Client: My target is a bacterial CRISPR-associated protein, or possibly one domain of it: MTTWFISRHPGAIEWIKKQNIHIDRFVQHLDVDLIQKDDIVIGTLPVHMAAEVCEKGAKFYFLSINMNFEQRGKELTVEDLIAQGCRIVPYYVEQL

My starting antibody Fv, numbered sequentially along each chain, is: VH: EVQLVESGGGLVQPGGSLRLSCAASGYTLSSYDIHWVRQAPGKGLEWVGYNEVFLNITNYNEKFKGRFTISSDKSKNTAYLQMNSLRAEDTAVYYCSRFNYRIGMDYWGQGTLVTVSS VL: DIQMTQSPSSLSASVGDRVTITCRASQAIVKALAWYQQKPGKAPKLLIYSATNLQTGVPSRFSGSGSGTDFTLTISSLQPEDFATYYCQERLKYPFTFGQGTKVEIK

The predicted pose of the binder on its target:
Amino acid sequence: MTTWFISRHPGAIEWIKKQNIHIDRFVQHLDVDLIQKDDIVIGTLPVHMAAEVCEKGAKFYFLSINMNFEQRGKELTVEDLIAQGCRIVPYYVEQL
Amino acid sequence: EVQLVESGGGLVQPGGSLRLSCAASGYTLSSYDIHWVRQAPGKGLEWVGYNEVFLNITNYNEKFKGRFTISSDKSKNTAYLQMNSLRAEDTAVYYCSRFNYRIGMDYWGQGTLVTVSS
Amino acid sequence: DIQMTQSPSSLSASVGDRVTITCRASQAIVKALAWYQQKPGKAPKLLIYSATNLQTGVPSRFSGSGSGTDFTLTISSLQPEDFATYYCQERLKYPFTFGQGTKVEIK
Repeated sequence: MTTWFISRHPGAIEWIKKQNIHIDRFVQHLDVDLIQKDDIVIGTLPVHMAAEVCEKGAKFYFLSINMNFEQRGKELTVEDLIAQGCRIVPYYVEQL
Repeated sequence: EVQLVESGGGLVQPGGSLRLSCAASGYTLSSYDIHWVRQAPGKGLEWVGYNEVFLNITNYNEKFKGRFTISSDKSKNTAYLQMNSLRAEDTAVYYCSRFNYRIGMDYWGQGTLVTVSS
Repeated sequence: DIQMTQSPSSLSASVGDRVTITCRASQAIVKALAWYQQKPGKAPKLLIYSATNLQTGVPSRFSGSGSGTDFTLTISSLQPEDFATYYCQERLKYPFTFGQGTKVEIK
């Protein structure tokens, strides 16, 4: 079992490290071919990739980042993410 | 081989407490959710609640809110159901089940009987 | 909460019979429905998930159909080991709810 964290946001990486959660692999882009059954995948993915993750029998957690209008397109800090209520939420995604 | 084994059932007086255990083997507990389901003698199945083990998130049937607590211990690969303020109507066989998000409750324990009687 | 209503509550049938059990949800649940078999003194066993998909190791005489609110479990040719109680269960939203059960007995 491998726990993956996928994010392009340096602040998100710092945030998850402060959340008493063990992460085996940090990546900016997920190679779905490396995902195995019973893996845990945390981050923001395109919907089709999240569906592939779930199809392989891995557990997907969506990283939810609340951004106000002025912060869009900017690098986020850990303090910004804490202030905005960054969270991870489990989802099952399936292509119909 | 995936296996779930409940233990900790028995006879308890009304108002008493009991903690049930669900020992998992053949898989890593935190990769799936654990659900608790009960069945009163001669009756149907009733959902009690679940624990999302990795993040330790719980949800309960409103009927049991405040009296039952679901938890897990990842180091022991074991889930727990703490039952407090027990009533006669809580008499049932209690099952734990592994929850696969695609399939549902794919593996069940054998159940443990809780009898609440004066 | 979503209420699941099974019909009939019990039925008697002979080996080789075609058996049909129905389950109705109080609101649309798309295909978020499972069927379980339970024998006396045993835990429930998953038969069908997502309304129509056969669980691994379940005989092909079992099939599920339906979508929305009306669902059916069919046993095409009843076998001696199929005498049991059958439950439907929705898994669209918490709390998950089960039907009252259908007991299938030997005629």

Where does it sit?

Consultant: The structures are computed, and every effect on binding is a prediction, not a measurement. VH lies across the target's strands and neighbouring loops. In CDR-H1, VH T28 touches target M1, while VH S31 and Y32 hydrogen-bond to target D38. VH D33 and E52 form salt bridges with target K59. In CDR-H2, VH F54 and L55 cover a hydrophobic patch of target I21, I40, I42, Y61 and I88. In CDR-H3, VH Y101 rests on target K59, P90 and Y92, and VH R102 pairs with target E55.

Client: Would VH L to F at position 55 with R to H at position 102 make a stronger or weaker candidate?

Consultant: Weaker, the prediction suggests. VH L55 fits against target Y61 and I88, and VH R102 reaches E55 and Y92. The variant has no reliable pose. The ring may crowd the patch, or the shorter, mostly neutral histidine may lose the salt bridge.

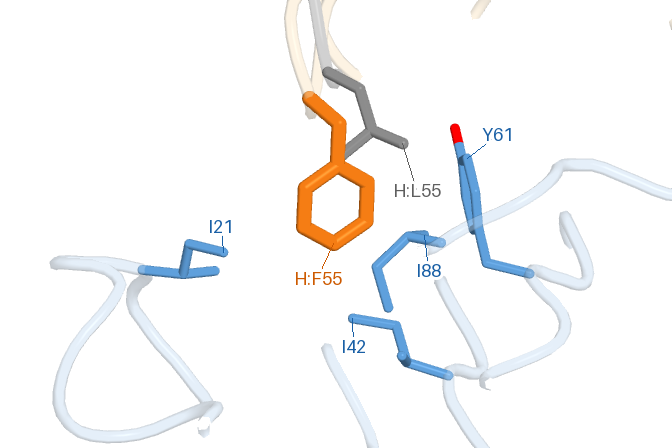
VH L to F at position 55 near target I21, I42, Y61 and I88, with the old side chain gray, the new orange and the target blue. Only one of the repeated predictions is pictured each time, with dashes for its possible hydrogen bonds; the description keeps to bonds found in a majority of the models.

Client: What happens with VH S to N at position 31 and L to I at position 55?

Consultant: Predicted binding is roughly unchanged, so the parent sequence stays. VH N31 loses serine's hydrogen bond to the target D38 backbone and only grazes the surface. VH I55 keeps leucine's contacts with target Y61 and I88, and VH I57 gains one with P90. Small losses and gains may cancel.

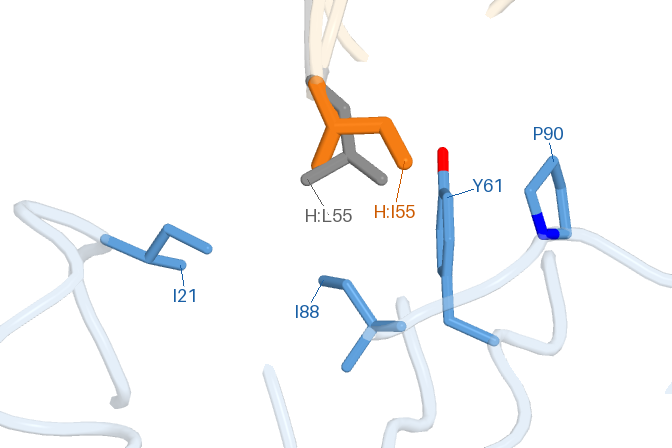
VH L to I at position 55, with target I21, Y61, I88 and P90.

Client: Judge VH S to R at position 31, E to D at position 52 and N to D at position 56, plus VL N to S at position 53. Does binding drop?

Consultant: No, it is predicted to climb, and this becomes the parent sequence. Where serine reaches only target D38, VH R31 lies against M1 and I40 and hydrogen-bonds to T3 and the backbones of T2 and D38. Arginine's long stem and many donors plausibly suit this mixed surface. The shorter VH D52 keeps the salt bridge to target K59 and the hydrogen bond to Y61. The other two positions make no lasting contact, and no substitution is isolated.

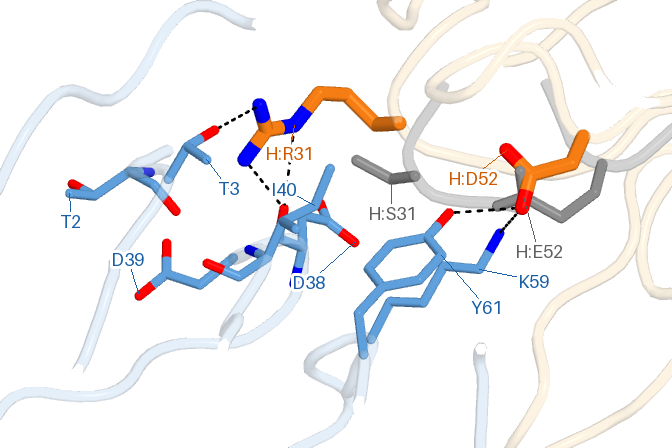
VH S to R at position 31 and E to D at position 52, with target T2, T3, D38, I40, K59 and Y61.

Client: How would you describe the impact of VH R to F at position 31 and R to Y at position 102?

Consultant: Strongly negative, most likely, and the model cannot place the variant confidently. In the parent sequence, VH R102 touches target E55 and Y92 and hydrogen-bonds to the E55 backbone. Rigid, uncharged rings probably cannot reproduce either arginine's bonds.

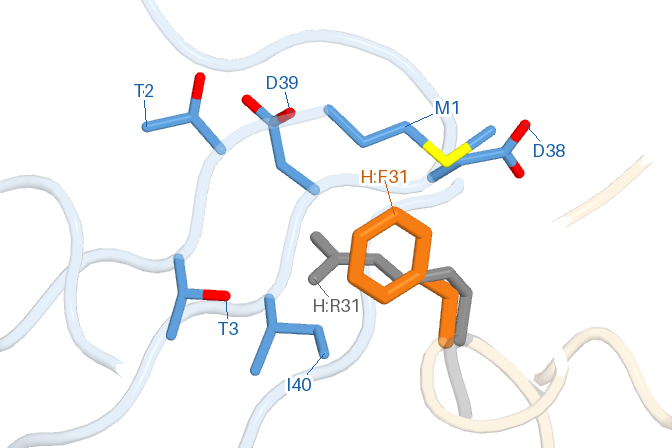
VH R to F at position 31, with target M1, T2, T3, D38 and I40.

Client: Does VH R to Y at position 31, F to W at position 54, Y to R at position 101 and R to Y at position 102 bring stronger binding than the parent sequence?

Consultant: No, predicted binding weakens sharply, with no dependable pose. Both arginines go again, along with the fit of VH F54 among target T3, I21, I40, I42 and Y61 and of VH Y101 against K59, P90 and Y92. With so much disturbed, the cause is unresolved.

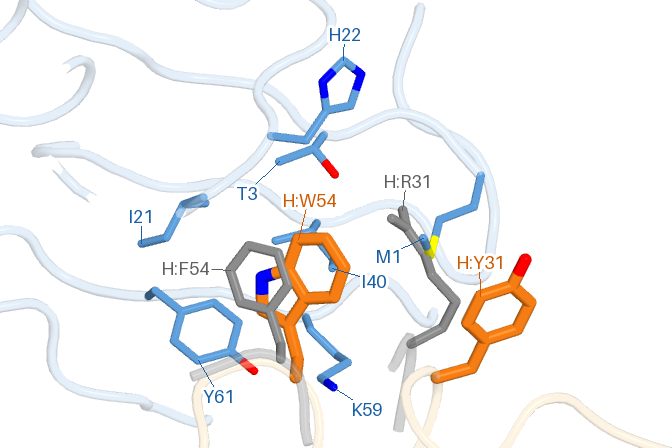
VH F to W at position 54 and R to Y at position 31, with target M1, T3, I21, I40 and Y61.

Client: Would VH D to S at position 33, L to I at position 55, Y to R at position 101 and R to K at position 102 be stronger or weaker?

Consultant: Weaker, by the prediction, and the pose shifts. VH S33 loses the salt bridge to target K59, and VH K102 keeps Y92 but lets go of E55. VH I55 adds target I21, and VH R101 adds hydrogen bonds to Y61 and the F60 and Y91 backbones. Meanwhile VH R31 leaves target M1, T2 and T3 for a salt bridge with D38. The new bonds apparently do not repay those lost.

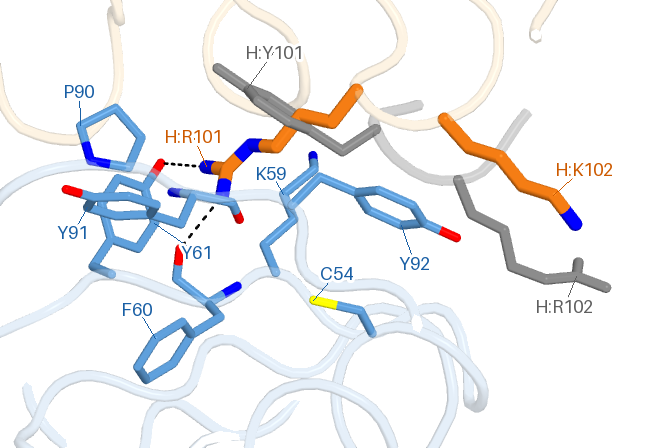
VH Y to R at position 101 and R to K at position 102, with target K59, F60, Y61, P90, Y91 and Y92.

Client: What happens if we go with VH D to W at position 33 and VL R to Y at position 91?

Consultant: Predicted binding improves, and both are carried forward. VH W33 trades the salt bridge for packing against target K59 and P90, which VH Y101 gives up. A broad ring plausibly suits lysine's stem and proline, while VH D52 remains to meet the charge. The VH S30 backbone now bonds to target K59, VH Y32 bonds to K37, and VL K31 pairs with E94. VL position 91 has no steady contact either way, though it could act indirectly.

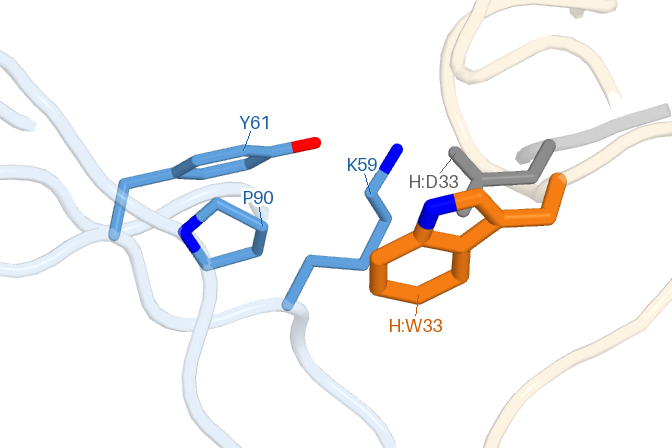
VH D to W at position 33, with target K59, Y61 and P90.

Client: Judge VH L to I at position 55 with G to A at position 104. Does binding drop?

Consultant: No, it rises in the prediction, making this the parent sequence. The contacts do not explain it: VH I55 meets target Y61 and I88 just as leucine does, and VH position 104 stays off the target. Alanine might stiffen CDR-H3, but that is only an inference.

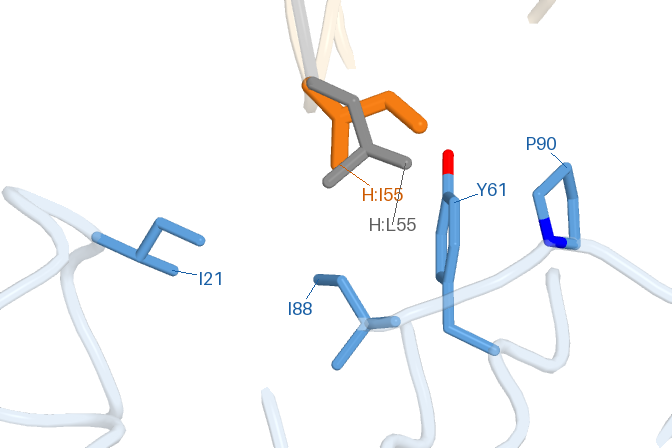
VH L to I at position 55, with target I21, Y61, I88 and P90.

Client: How would you describe the impact of VH Y to E at position 101 and VL V to L at position 30?

Consultant: Very negative, most likely, with no trustworthy pose. VH Y101 now rests only on target Y92, and VL V30 just brushes L96. Glutamate puts a charge where two aromatic residues meet, which may be the cost, though the leucine cannot be excluded.

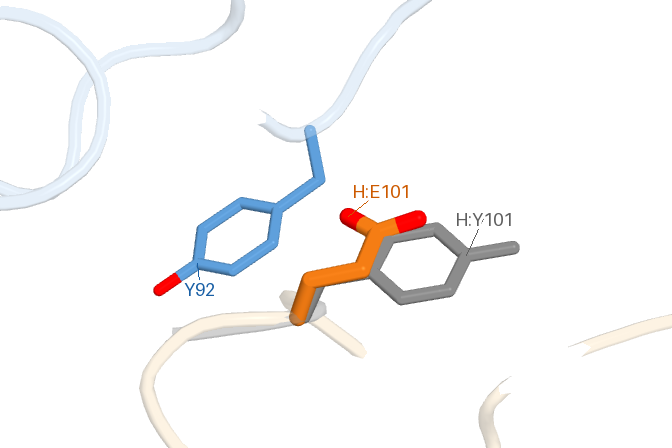
VH Y to E at position 101, with target Y92.

Client: Does VH R to L at position 31 with F to W at position 54 strengthen binding?

Consultant: No, expected binding is far weaker, and the placement is uncertain. Leucine cannot make the side-chain hydrogen bonds VH R31 offers around target T2, T3 and D38. Tryptophan may be too large for the patch VH F54 fills, but both variants carrying it also lose R31.

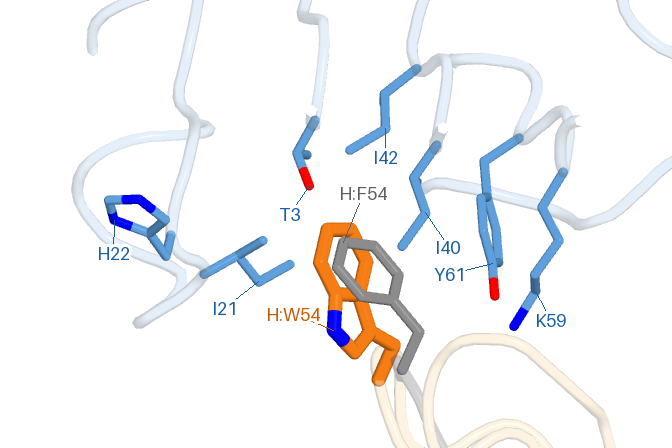
VH F to W at position 54, with target T3, I21, I40, I42 and Y61.

Client: Would VH D to I at position 52 with F to D at position 54 be stronger or weaker?

Consultant: Much weaker, the model suggests, and it settles on no pose. This reverses the local chemistry. Isoleucine cannot bond to target K59 and Y61 as VH D52 does, and aspartate brings a charge to the target isoleucines that VH F54 covers. Either mismatch might be enough.

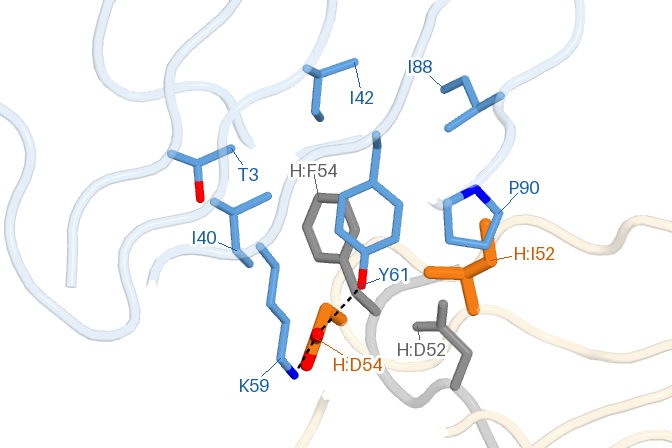
VH F to D at position 54 and D to I at position 52, with target I40, I42, K59 and Y61.

Client: What happens with VH S to I at position 30 and R to V at position 31?

Consultant: Predicted binding gets much weaker. VH I30 keeps the backbone bond to target K59 and adds packing on M1 and I40. VH V31 still touches target M1 and D38, but the bonds to T2, T3 and D38 vanish, as does the salt bridge from VH R102 to E55. Hydrophobic contact seems a poor replacement for those polar links.

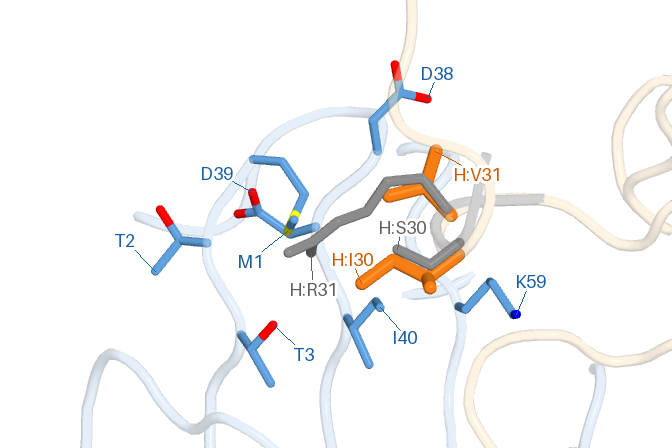
VH R to V at position 31 and S to I at position 30, with target M1, T2, T3, D38, I40 and K59.

Client: Judge VH F to N at position 54 with VL K to H at position 31. Does binding drop?

Consultant: Yes, steeply in the prediction, leaving no credible pose. Small, polar asparagine probably leaves the hydrophobic patch under VH F54 poorly covered, and histidine is unlikely to keep the salt bridge from VL K31 to target E94.

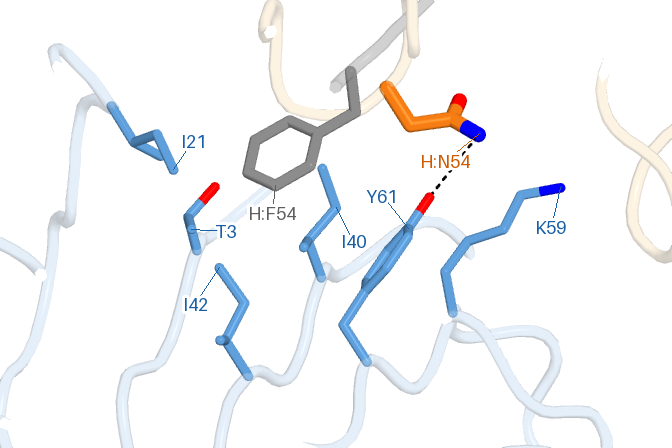
VH F to N at position 54, with target T3, I21, I40, I42 and Y61.

Client: How would you describe the impact of VH R to G at position 31 and Y to R at position 32?

Consultant: Heavily negative, most likely, with the pose unresolved. Glycine removes the whole side chain that spans target M1, T3, D38 and I40. VH Y32 hydrogen-bonds to target K37 and D38, and an arginine there might be repelled by K37, which already lies close to VH R98.

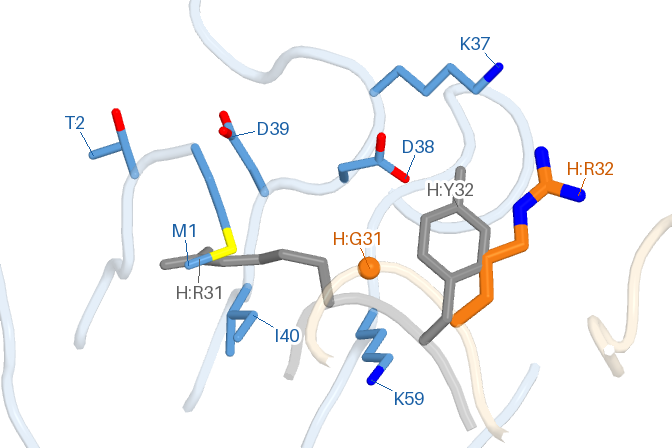
VH R to G at position 31 and Y to R at position 32, with target M1, T2, K37, D38 and I40.

Client: Does VH Y to I at position 32, D to R at position 52 and Y to F at position 101, plus VL V to P at position 30, give stronger binding?

Consultant: No, computed binding falls far, and no placement is convincing. VH I32 lacks tyrosine's hydroxyl for target K37 and D38, and VH R52 would face K59 with a like charge. VH F101 keeps a ring for target Y92, and VL position 30 is peripheral, but neither can be assumed harmless.

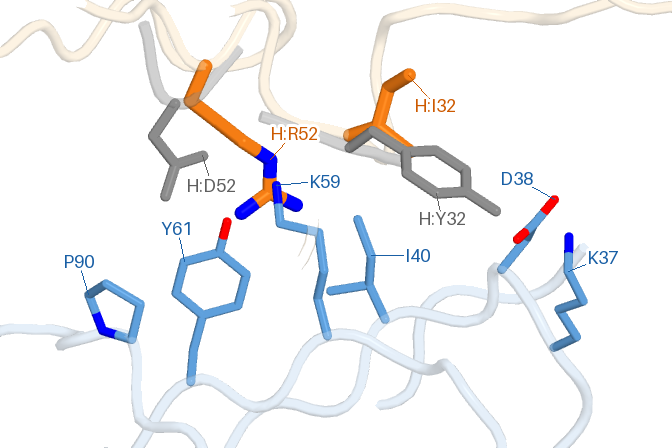
VH D to R at position 52 and Y to I at position 32, laid onto the parent sequence's pose, with target K37, D38, K59 and Y61.

Client: Would VH T to I at position 28, R to S at position 31, Y to L at position 32 and A to G at position 104 be stronger or weaker?

Consultant: Far weaker, it seems from the model, with no firm pose. VH T28 touches target M1, and A104 makes no steady contact. Serine at VH position 31 is workable in the starting design, but there Y32 is present. Losing both R31 and Y32 probably loosens the hold around target D38.

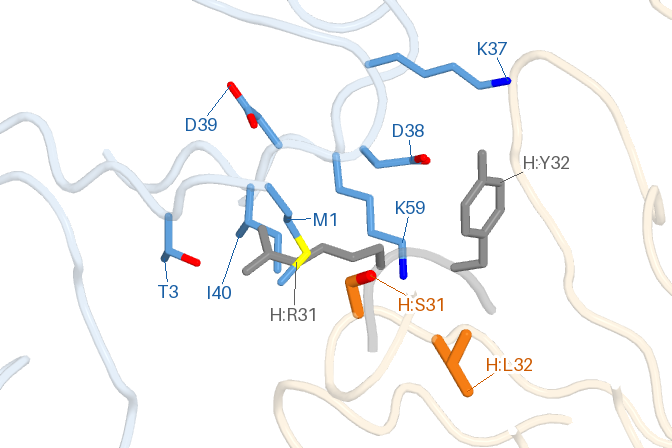
VH R to S at position 31 and Y to L at position 32, with target M1, T3, K37, D38 and I40.

Client: Which design comes out best?

Consultant: The parent sequence carrying VH R31, W33, D52, I55, D56 and A104 with VL S53 and Y91. It has a confident modelled interface and is predicted to bind far better than the start: VH: EVQLVESGGGLVQPGGSLRLSCAASGYTLSRYWIHWVRQAPGKGLEWVGYNDVFIDITNYNEKFKGRFTISSDKSKNTAYLQMNSLRAEDTAVYYCSRFNYRIAMDYWGQGTLVTVSS VL: DIQMTQSPSSLSASVGDRVTITCRASQAIVKALAWYQQKPGKAPKLLIYSATSLQTGVPSRFSGSGSGTDFTLTISSLQPEDFATYYCQEYLKYPFTFGQGTKVEIK

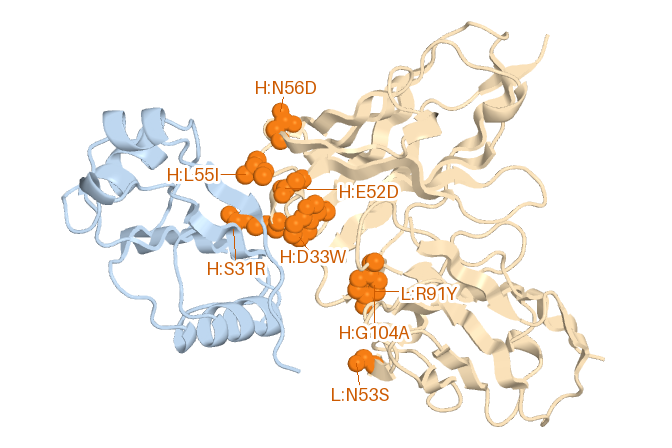
The whole final complex, with the target pale blue, the binder pale orange and side chains that differ from the start as orange spheres.

Client: So what does this target want from a binder?

Consultant: The predictions favor arginine at VH position 31 for target T2, T3 and D38, beside Y32 for K37 and D38. They favor phenylalanine at VH position 54 and an aliphatic residue at 55 over the hydrophobic patch. Target K59 suits an acid at VH position 52 with tryptophan at 33 alongside. VH Y101 and R102 cover target Y92 and E55, and VL K31 meets E94.

They disfavor replacing either arginine, putting polar or larger residues at VH position 54, losing the tyrosine at 32, and placing positive charge against target K37 or K59. Because substitutions always come in groups here, these preferences are inferred from combinations.